Minibinder variants against the Phaseoleae Retrotransposon Copia-like N-terminal domain-containing protein

The target was the Retrotransposon Copia-like N-terminal domain-containing protein from Phaseoleae.

Target sequence: MANSENTNPTNTNLTNANPNSLSDHLVNPANPLFLHPAENPSLVLVTPLLEDNNYHQWKHDMFVALETKNKEQFVLGTLPCPTSTDPLHETWKRCNKMVMSWLTRSMTPLIKQSVMWMDTAFDIWTDLLERFSHGDKFRIANL

Starting binder sequence: STEEVKAIHHPIARTLYNLIVAFQEEAERKEAREGPGAGEIDREIAAILLRLMELGDEIVAAA

Computed backbone of the complex, before any changes:
């Protein structure tokens, strides 16, 4: 009789996965490296798209969307890329590319083009802050 | 290196973006003030600057 009870699959405990295991990111949605297999890099998370005059509202809405997906650390830089010898290095790069795609899909084409070669979601996020928070285009236009 | 090429490209792309927008806005101001077609030269300058950004992208892609 001892072998018939409590045959609960491990997948019923996904929220309780050990966060310190190297495979935790495959099963624990609370792990910032977790990426649902059906996650769609083509989603437009924020409308209207980022343009010259809506940065602060767009930033707020995008940050909330990223928090909902547990990916805000990629734009904050609080989850740095592991070294190339770390087993999670490629996993991190996939997540970073997913966040980069979400950012750029919510941009107008000229802005997207101006950031498309950046390597990290953090670099894109930082560039947008620098570009749109300081009013540099007024300075250039008055030249 | 590829990283060095990107480091040169990023500030250039940002500057080109700001210039493109500035010329597009100047074209709009001229057209509002002087009628259709008044901003044609400013729009052509913006188009040339956009082509420069695209060429910069090609340099990065080839690196």
């Amino acid at each position: 009789m001892a072998n018939s009870e409590n045959t609960n699959p491990t997948n019923t405990n996904l929220t309780n996965a050990n966060p310190n295991s190297l495979s935790d990111h495959l099963v624990n949605p609370a792990n910032p490296l977790f990426l649902h297999p059906a996650e769609n890099p083509s989603l437009v998370l924020v409308t209207p798209l980022l343009e010259d005059n809506n940065y602060h509202q767009w930033k707020h809405d995008m940050f909330v969307a990223l928090e909902t997906k547990n990916k805000e650390q990629f734009v904050l830089g609080t989850l740095p890329c592991p070294t190339s010898t770390d087993p999670l290095h490629e996993t991190w790069k996939r997540c970073n590319k997913m966040v980069m795609s979400w950012l750029t899909r919510s941009m107008t084409p000229l802005i997207k083009q101006s950031v498309m070669w950046m390597d990290t979601a953090f670099d894109i996020w930082t560039d947008l802050l620098e570009r749109f928070s300081h009013g540099d285009k007024f300075r250039i236009a008055n030249l | 290196s590829t990283e060095e090429v990107k480091a040169i490209h990023h500030p250039i792309a940002r500057t080109l973006y700001n210039l493109i927008v500035a010329f597009q806005e100047e074209a709009e101001r001229k057209e509002a003030r002087e009628g259709p077609g008044a901003g044609e030269i400013d729009r052509e300058i913006a188009a040339i600057l956009l082509r420069l950004m695209e060429l910069g992208d090609e340099i990065v892609a080839a690196a």

Every structure described here, and every gain, loss or lack of change, was computed rather than measured.

The first candidate changed binder Leu50 to His, Met53 to His and Asp57 to Val, and in the predictions it looked like a large step backward from the starting design. On the binder's second helix, Met53 had rested against target Gln113 and Ser114, Asp57 had hydrogen-bonded to Gln113 and Trp117, and Leu50 had only grazed the surface. The mutant could not be placed reliably, and no single mutation could be blamed.

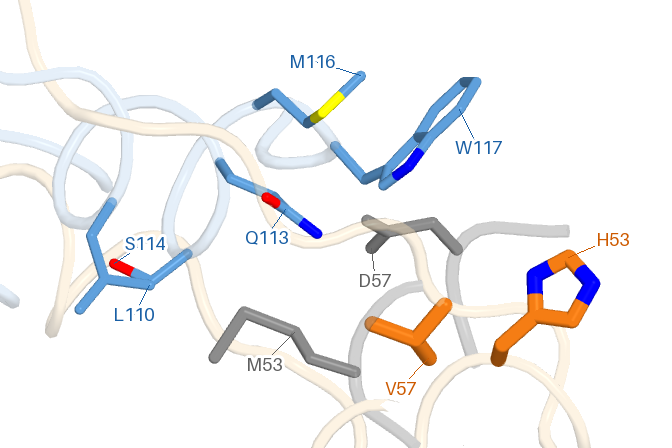
Binder Asp57 to Val and Met53 to His, overlaid on the earlier pose near target Gln113, Ser114 and Trp117, with old side chains gray, new ones orange and target residues blue. Dashes in these pictures mark polar contacts in a single prediction; the text goes by what most predictions agree on, which may be fewer bonds.

After binder His9 to Gly and Tyr17 to Ile, the modelled interface was much less stable, with no dependable binding position. On the first helix, His9 had leaned on target Trp117, while Tyr17 had hydrogen-bonded to Asp52 and nestled among Leu110, Ile111, Ser114, Arg131 and Phe132. Losing either ring could have cost packing, and glycine may also have loosened the helix.

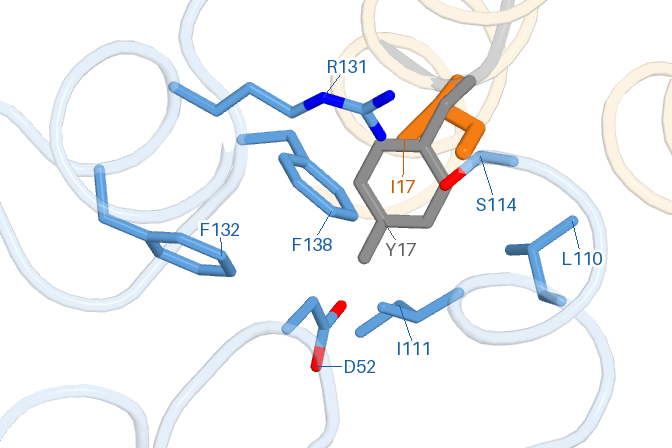
Binder Tyr17 to Ile, with target Asp52, Leu110, Ile111, Ser114, Arg131 and Phe132.

The candidate with binder Thr2 to Arg, His10 to Lys and Asn18 to Asp was predicted to bind far better, and became the incumbent. Lys10 kept the histidine's contact with target Met118, adding packing against Trp117 and a salt bridge to Asp119. Arg2 and Asp18 only brushed the target. Positive charge near Asp119 was a plausible reason for the gain, though the mutations were not separated.

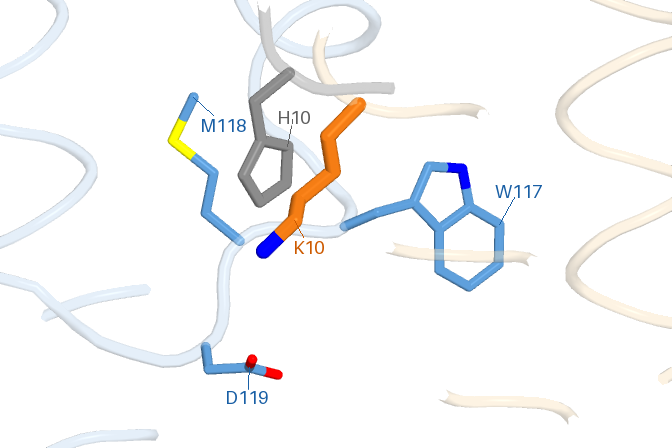
Binder His10 to Lys, with target Trp117, Met118 and Asp119.

With binder Tyr17 to Val, Asp18 to Phe and Ile20 to Trp, interaction was predicted to be strongly disfavoured. Tyr17 and Ile20 had both covered target Leu110, while Asp18 lay at the margin. No trustworthy complex emerged, so a gap left by valine and crowding by the new rings remained only possibilities.

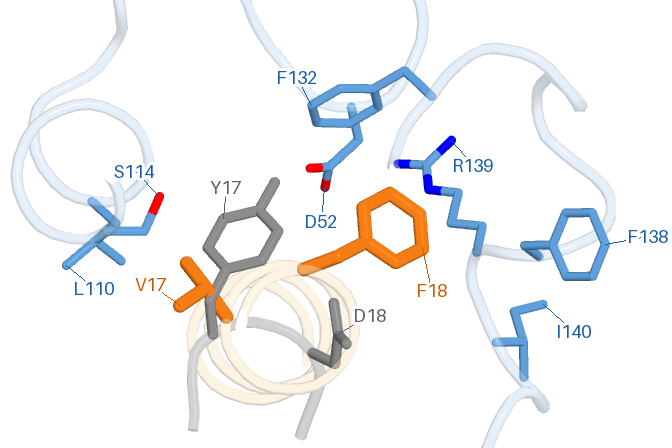
Binder Tyr17 to Val and Asp18 to Phe, with target Leu110, Ser114, Phe132 and Arg139.

Binder Tyr17 to Phe, on its own, looked like a major setback in the model. Phenylalanine sat against target Leu110, Ile111, Ser114 and Arg131 just as tyrosine had, so the contacts did not explain the loss. The missing hydroxyl presumably mattered, although its hydrogen bond to target Asp52 in the starting design had not been evident in the incumbent.

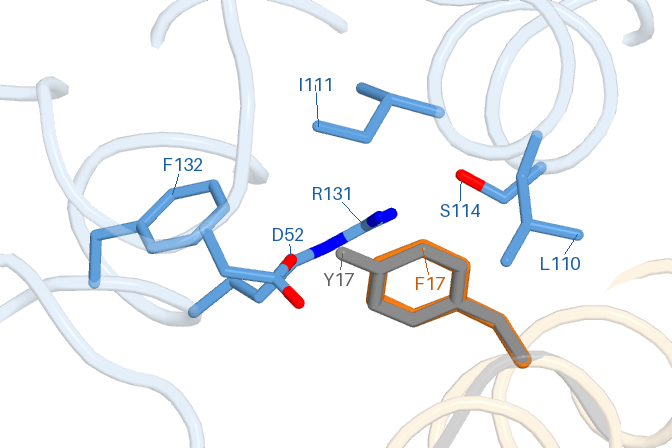
Binder Tyr17 to Phe, with target Asp52, Leu110, Ile111, Ser114 and Arg131.

The computed interface after binder Val21 to Tyr, Glu54 to Asp and Val60 to Leu was less stable. Tyr21 and Asp54 turned glancing contacts into hydrogen bonds with target Asp52 and Gln113, respectively, and Leu60 stayed on Trp117. Binder Lys10, however, lost its hold on target Met118 and Asp119, with Arg2 taking up a salt bridge to the latter. The new bonds apparently did not repay the cost of the combined changes.

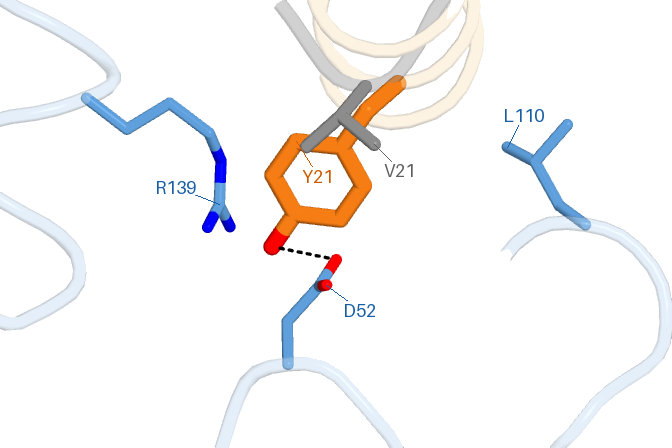
Binder Val21 to Tyr, with target Asp52, Leu110 and Arg139.

As for binder Tyr17 to Gln, Met53 to Gln and Asp57 to Leu, this candidate was expected to bind far worse. Its position on the target was uncertain. Polar amides replaced side chains that had packed around target Leu110, and leucine could not reproduce the aspartate's hydrogen bonds to Gln113 and Trp117. Any of these might have hurt.

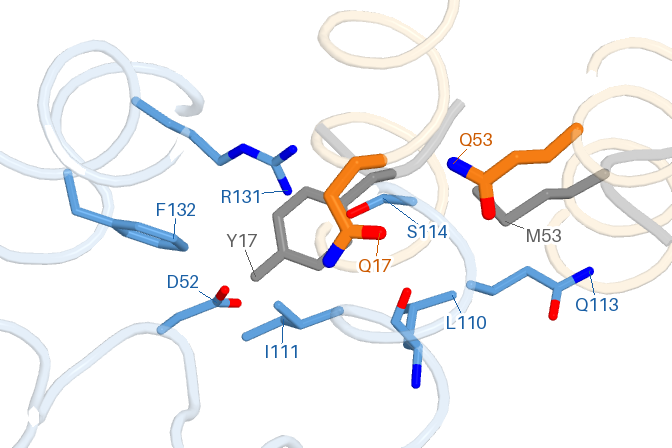
Binder Tyr17 to Gln and Met53 to Gln, with target Leu110, Ile111, Gln113 and Ser114.

Under the combination of binder Tyr17 to Arg, Glu54 to Leu and Asp57 to Trp, modelled binding was heavily disfavoured, and no convincing arrangement was found. Arginine may have suited the partly hydrophobic tyrosine site poorly, especially beside target Arg131. Tryptophan put bulk where Asp57 had bonded to target Gln113, while Glu54 had had little contact to lose.

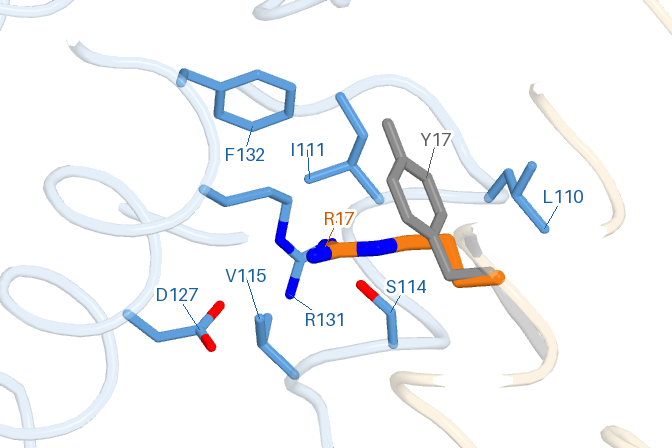
Binder Tyr17 to Arg, overlaid on the earlier pose near target Leu110, Ile111, Arg131 and Phe132.

Binder Lys6 to His looked like an improvement in the predictions, and this candidate became the incumbent. The lysine's salt bridge to target Asp119 gave way to histidine packing against Trp117 and Asp119. Binder Arg2 now paired with Asp119, Lys10 left Met118 and Asp119 for target Glu130, and Glu3 no longer lay close to the like-charged Asp119. The benefit may have come from this redistribution of charges as well as from the ring.

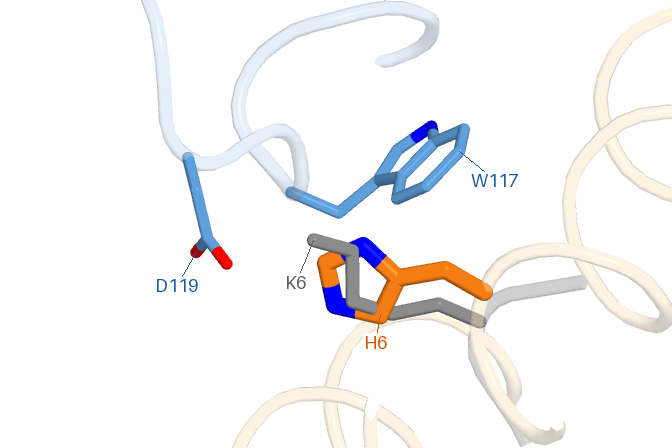
Binder Lys6 to His near target Trp117 and Asp119, with the old binder overlaid on the new pose.

After binder Asp18 to Asn, the interface was predicted to be about as stable as before, and the incumbent stayed. Where aspartate had skimmed target Leu143, asparagine lay against Phe138 and Arg139, and binder Glu25 gained a salt bridge to Arg139. Extra contacts along this edge seemed to be worth little.

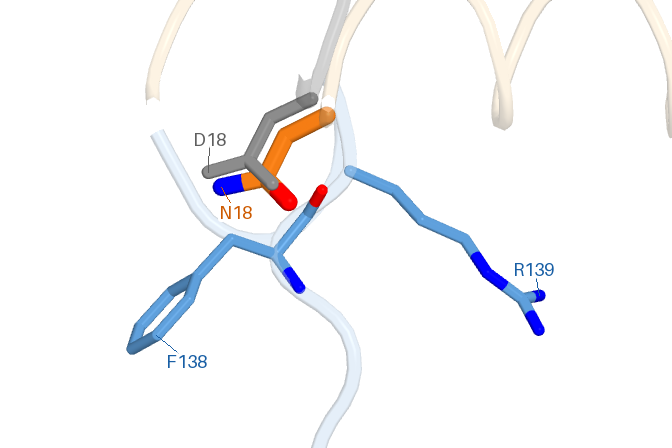
Binder Asp18 to Asn, with target Phe138 and Arg139.

The candidate carrying binder His9 to Leu, Arg14 to Tyr and Glu25 to Val had much weaker predicted binding and no reliable placement. It removed like-charge pairings of Arg14 with target Arg131 and of Glu25 with target Asp52. It also gave up the histidine on target Trp117 and an arginine that had bridged to Asp127 and Glu130 in the starting design, which perhaps outweighed any relief.

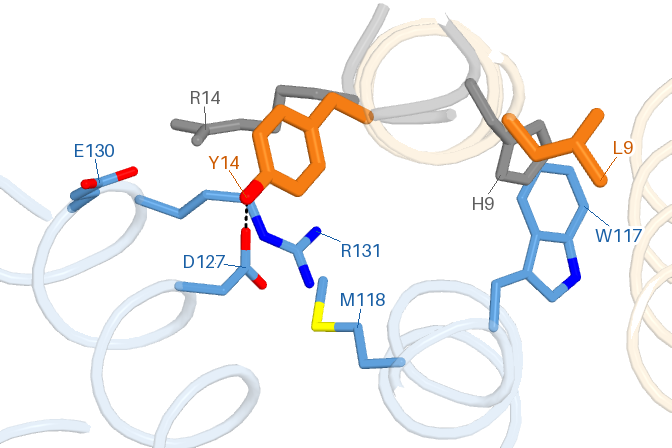
Binder Arg14 to Tyr and His9 to Leu, with target Trp117, Asp127, Glu130 and Arg131.

With binder Arg2 to Ala and Asp18 to Asn, interaction was computed to be strongly disfavoured. Ala2 lost the salt bridge to target Asp119, and binder Lys10 lost its bridge to Glu130, while Asn18 settled against target Arg139 and Leu143. Since Asp18 to Asn alone had been neutral in the same incumbent, removing Arg2 was the likely cause.

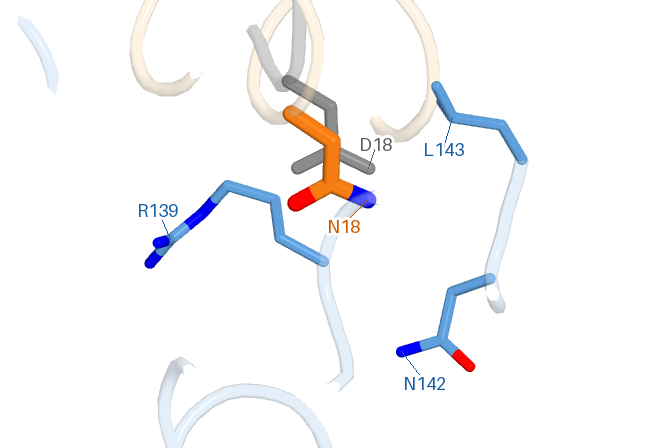
Binder Asp18 to Asn, with target Arg139, Asn142 and Leu143.

Binder His6 to Lys with Asp57 to Asn looked like a step forward in the model, and both were carried into the incumbent. Lys6 regained its salt bridge to target Asp119 while touching Trp117. Asn57 kept the aspartate's contacts with target Gln113 and Trp117 and added a hydrogen bond to the Gln113 backbone. With Lys6 restored, only Asn57 distinguished this candidate from the less favoured third one, suggesting a benefit from an amide that can donate hydrogen bonds as well as accept them.

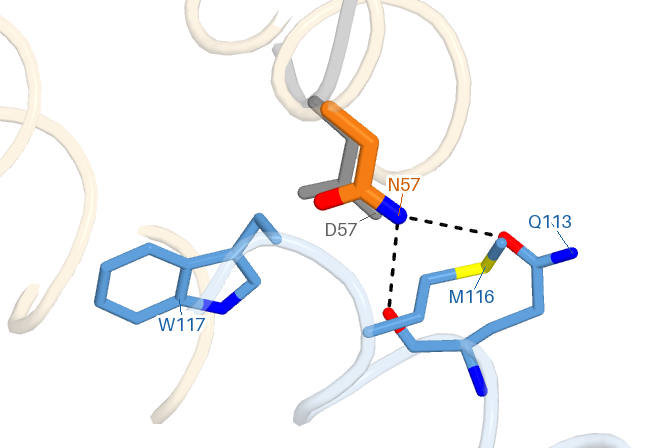
Binder Asp57 to Asn, with target Gln113, Met116 and Trp117.

The modelled interface after binder Asn57 to His was far less stable. Histidine still lay against target Trp117 but lost the hydrogen bonds to Gln113, including that to its backbone. The larger ring probably could not position its polar atoms as the amide had.

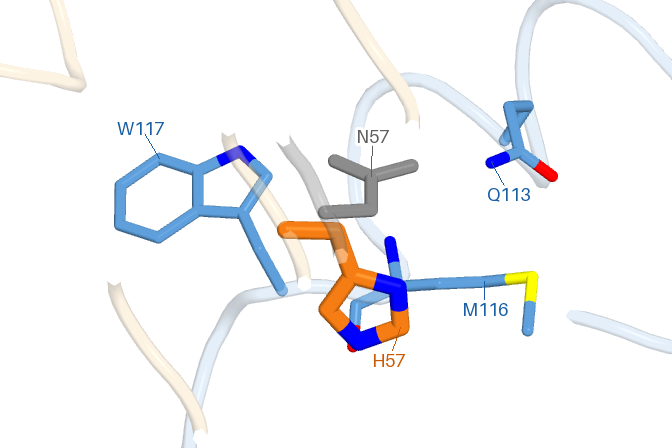
Binder Asn57 to His, with target Gln113, Met116 and Trp117.

For binder Glu54 to Ser, predicted binding was about the same, so the incumbent was kept. Serine hydrogen-bonded to target Gln113, which glutamate had scarcely reached, but binder Arg14 lost its salt bridge to target Asp127. These effects may have cancelled, or both may have been minor.

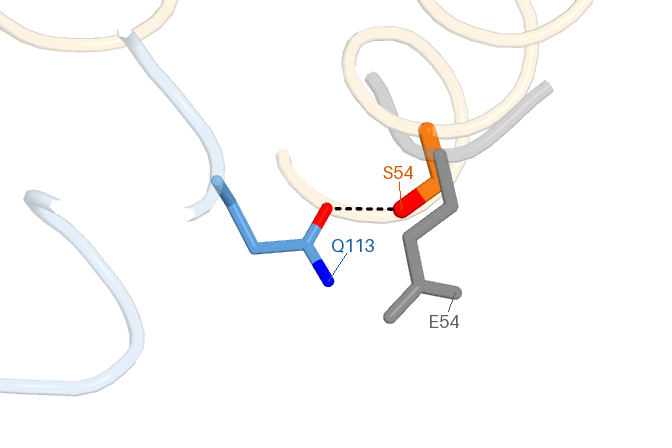
Binder Glu54 to Ser, with target Gln113.

Under binder Glu25 to Phe, interaction was expected to be essentially unaffected, and the mutation was not adopted. Glutamate had paired with target Arg139 while sitting near the like-charged Asp52, whereas phenylalanine made no lasting contact. An attraction and a repulsion had plausibly disappeared together.

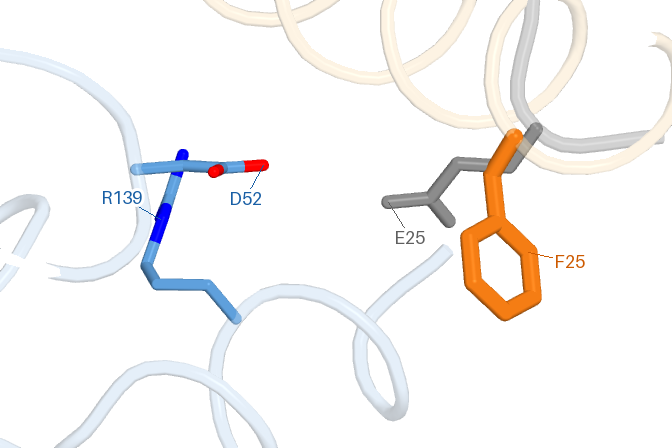
Binder Glu25 to Phe, with target Asp52 and Arg139.

The best design overall carried Thr2 to Arg, His10 to Lys, Asn18 to Asp and Asp57 to Asn, and was predicted to bind far better than the start, with a confidently modelled interface.

Final binder sequence: SREEVKAIHKPIARTLYDLIVAFQEEAERKEAREGPGAGEIDREIAAILLRLMELGNEIVAAA

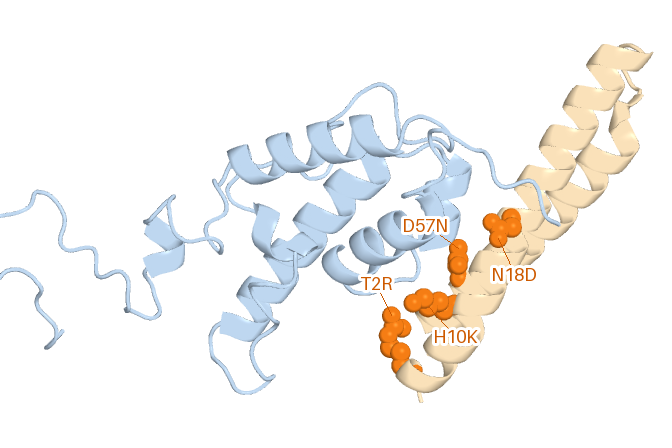
The whole final complex, with the target pale blue, the binder pale orange and side chains that differ from the start as orange spheres.

The predictions favoured tyrosine at binder position 17, against target Leu110, Ile111, Ser114, Arg131 and Phe132, and a small amide at position 57, where asparagine bonded to Gln113 and rested on Trp117. They also favoured positive charge near target Asp119, most clearly binder Arg2. Lys10 arrived in a successful combination, and position 6 accommodated lysine or histidine, with histidine ahead in the direct comparison. Supporting contacts, never tested singly, came from binder His9 and Val60 on target Trp117, Ile20 on Leu110, Met53 on Gln113 and Ser114, and Arg14 on Asp127 and Glu130.

The predictions argued against replacing binder Tyr17, even with phenylalanine, removing Arg2, or putting a side chain at position 57 that gave up the hydrogen bonds to target Gln113. The single mutations at binder positions 18, 25 and 54 made little difference, even where they added contacts.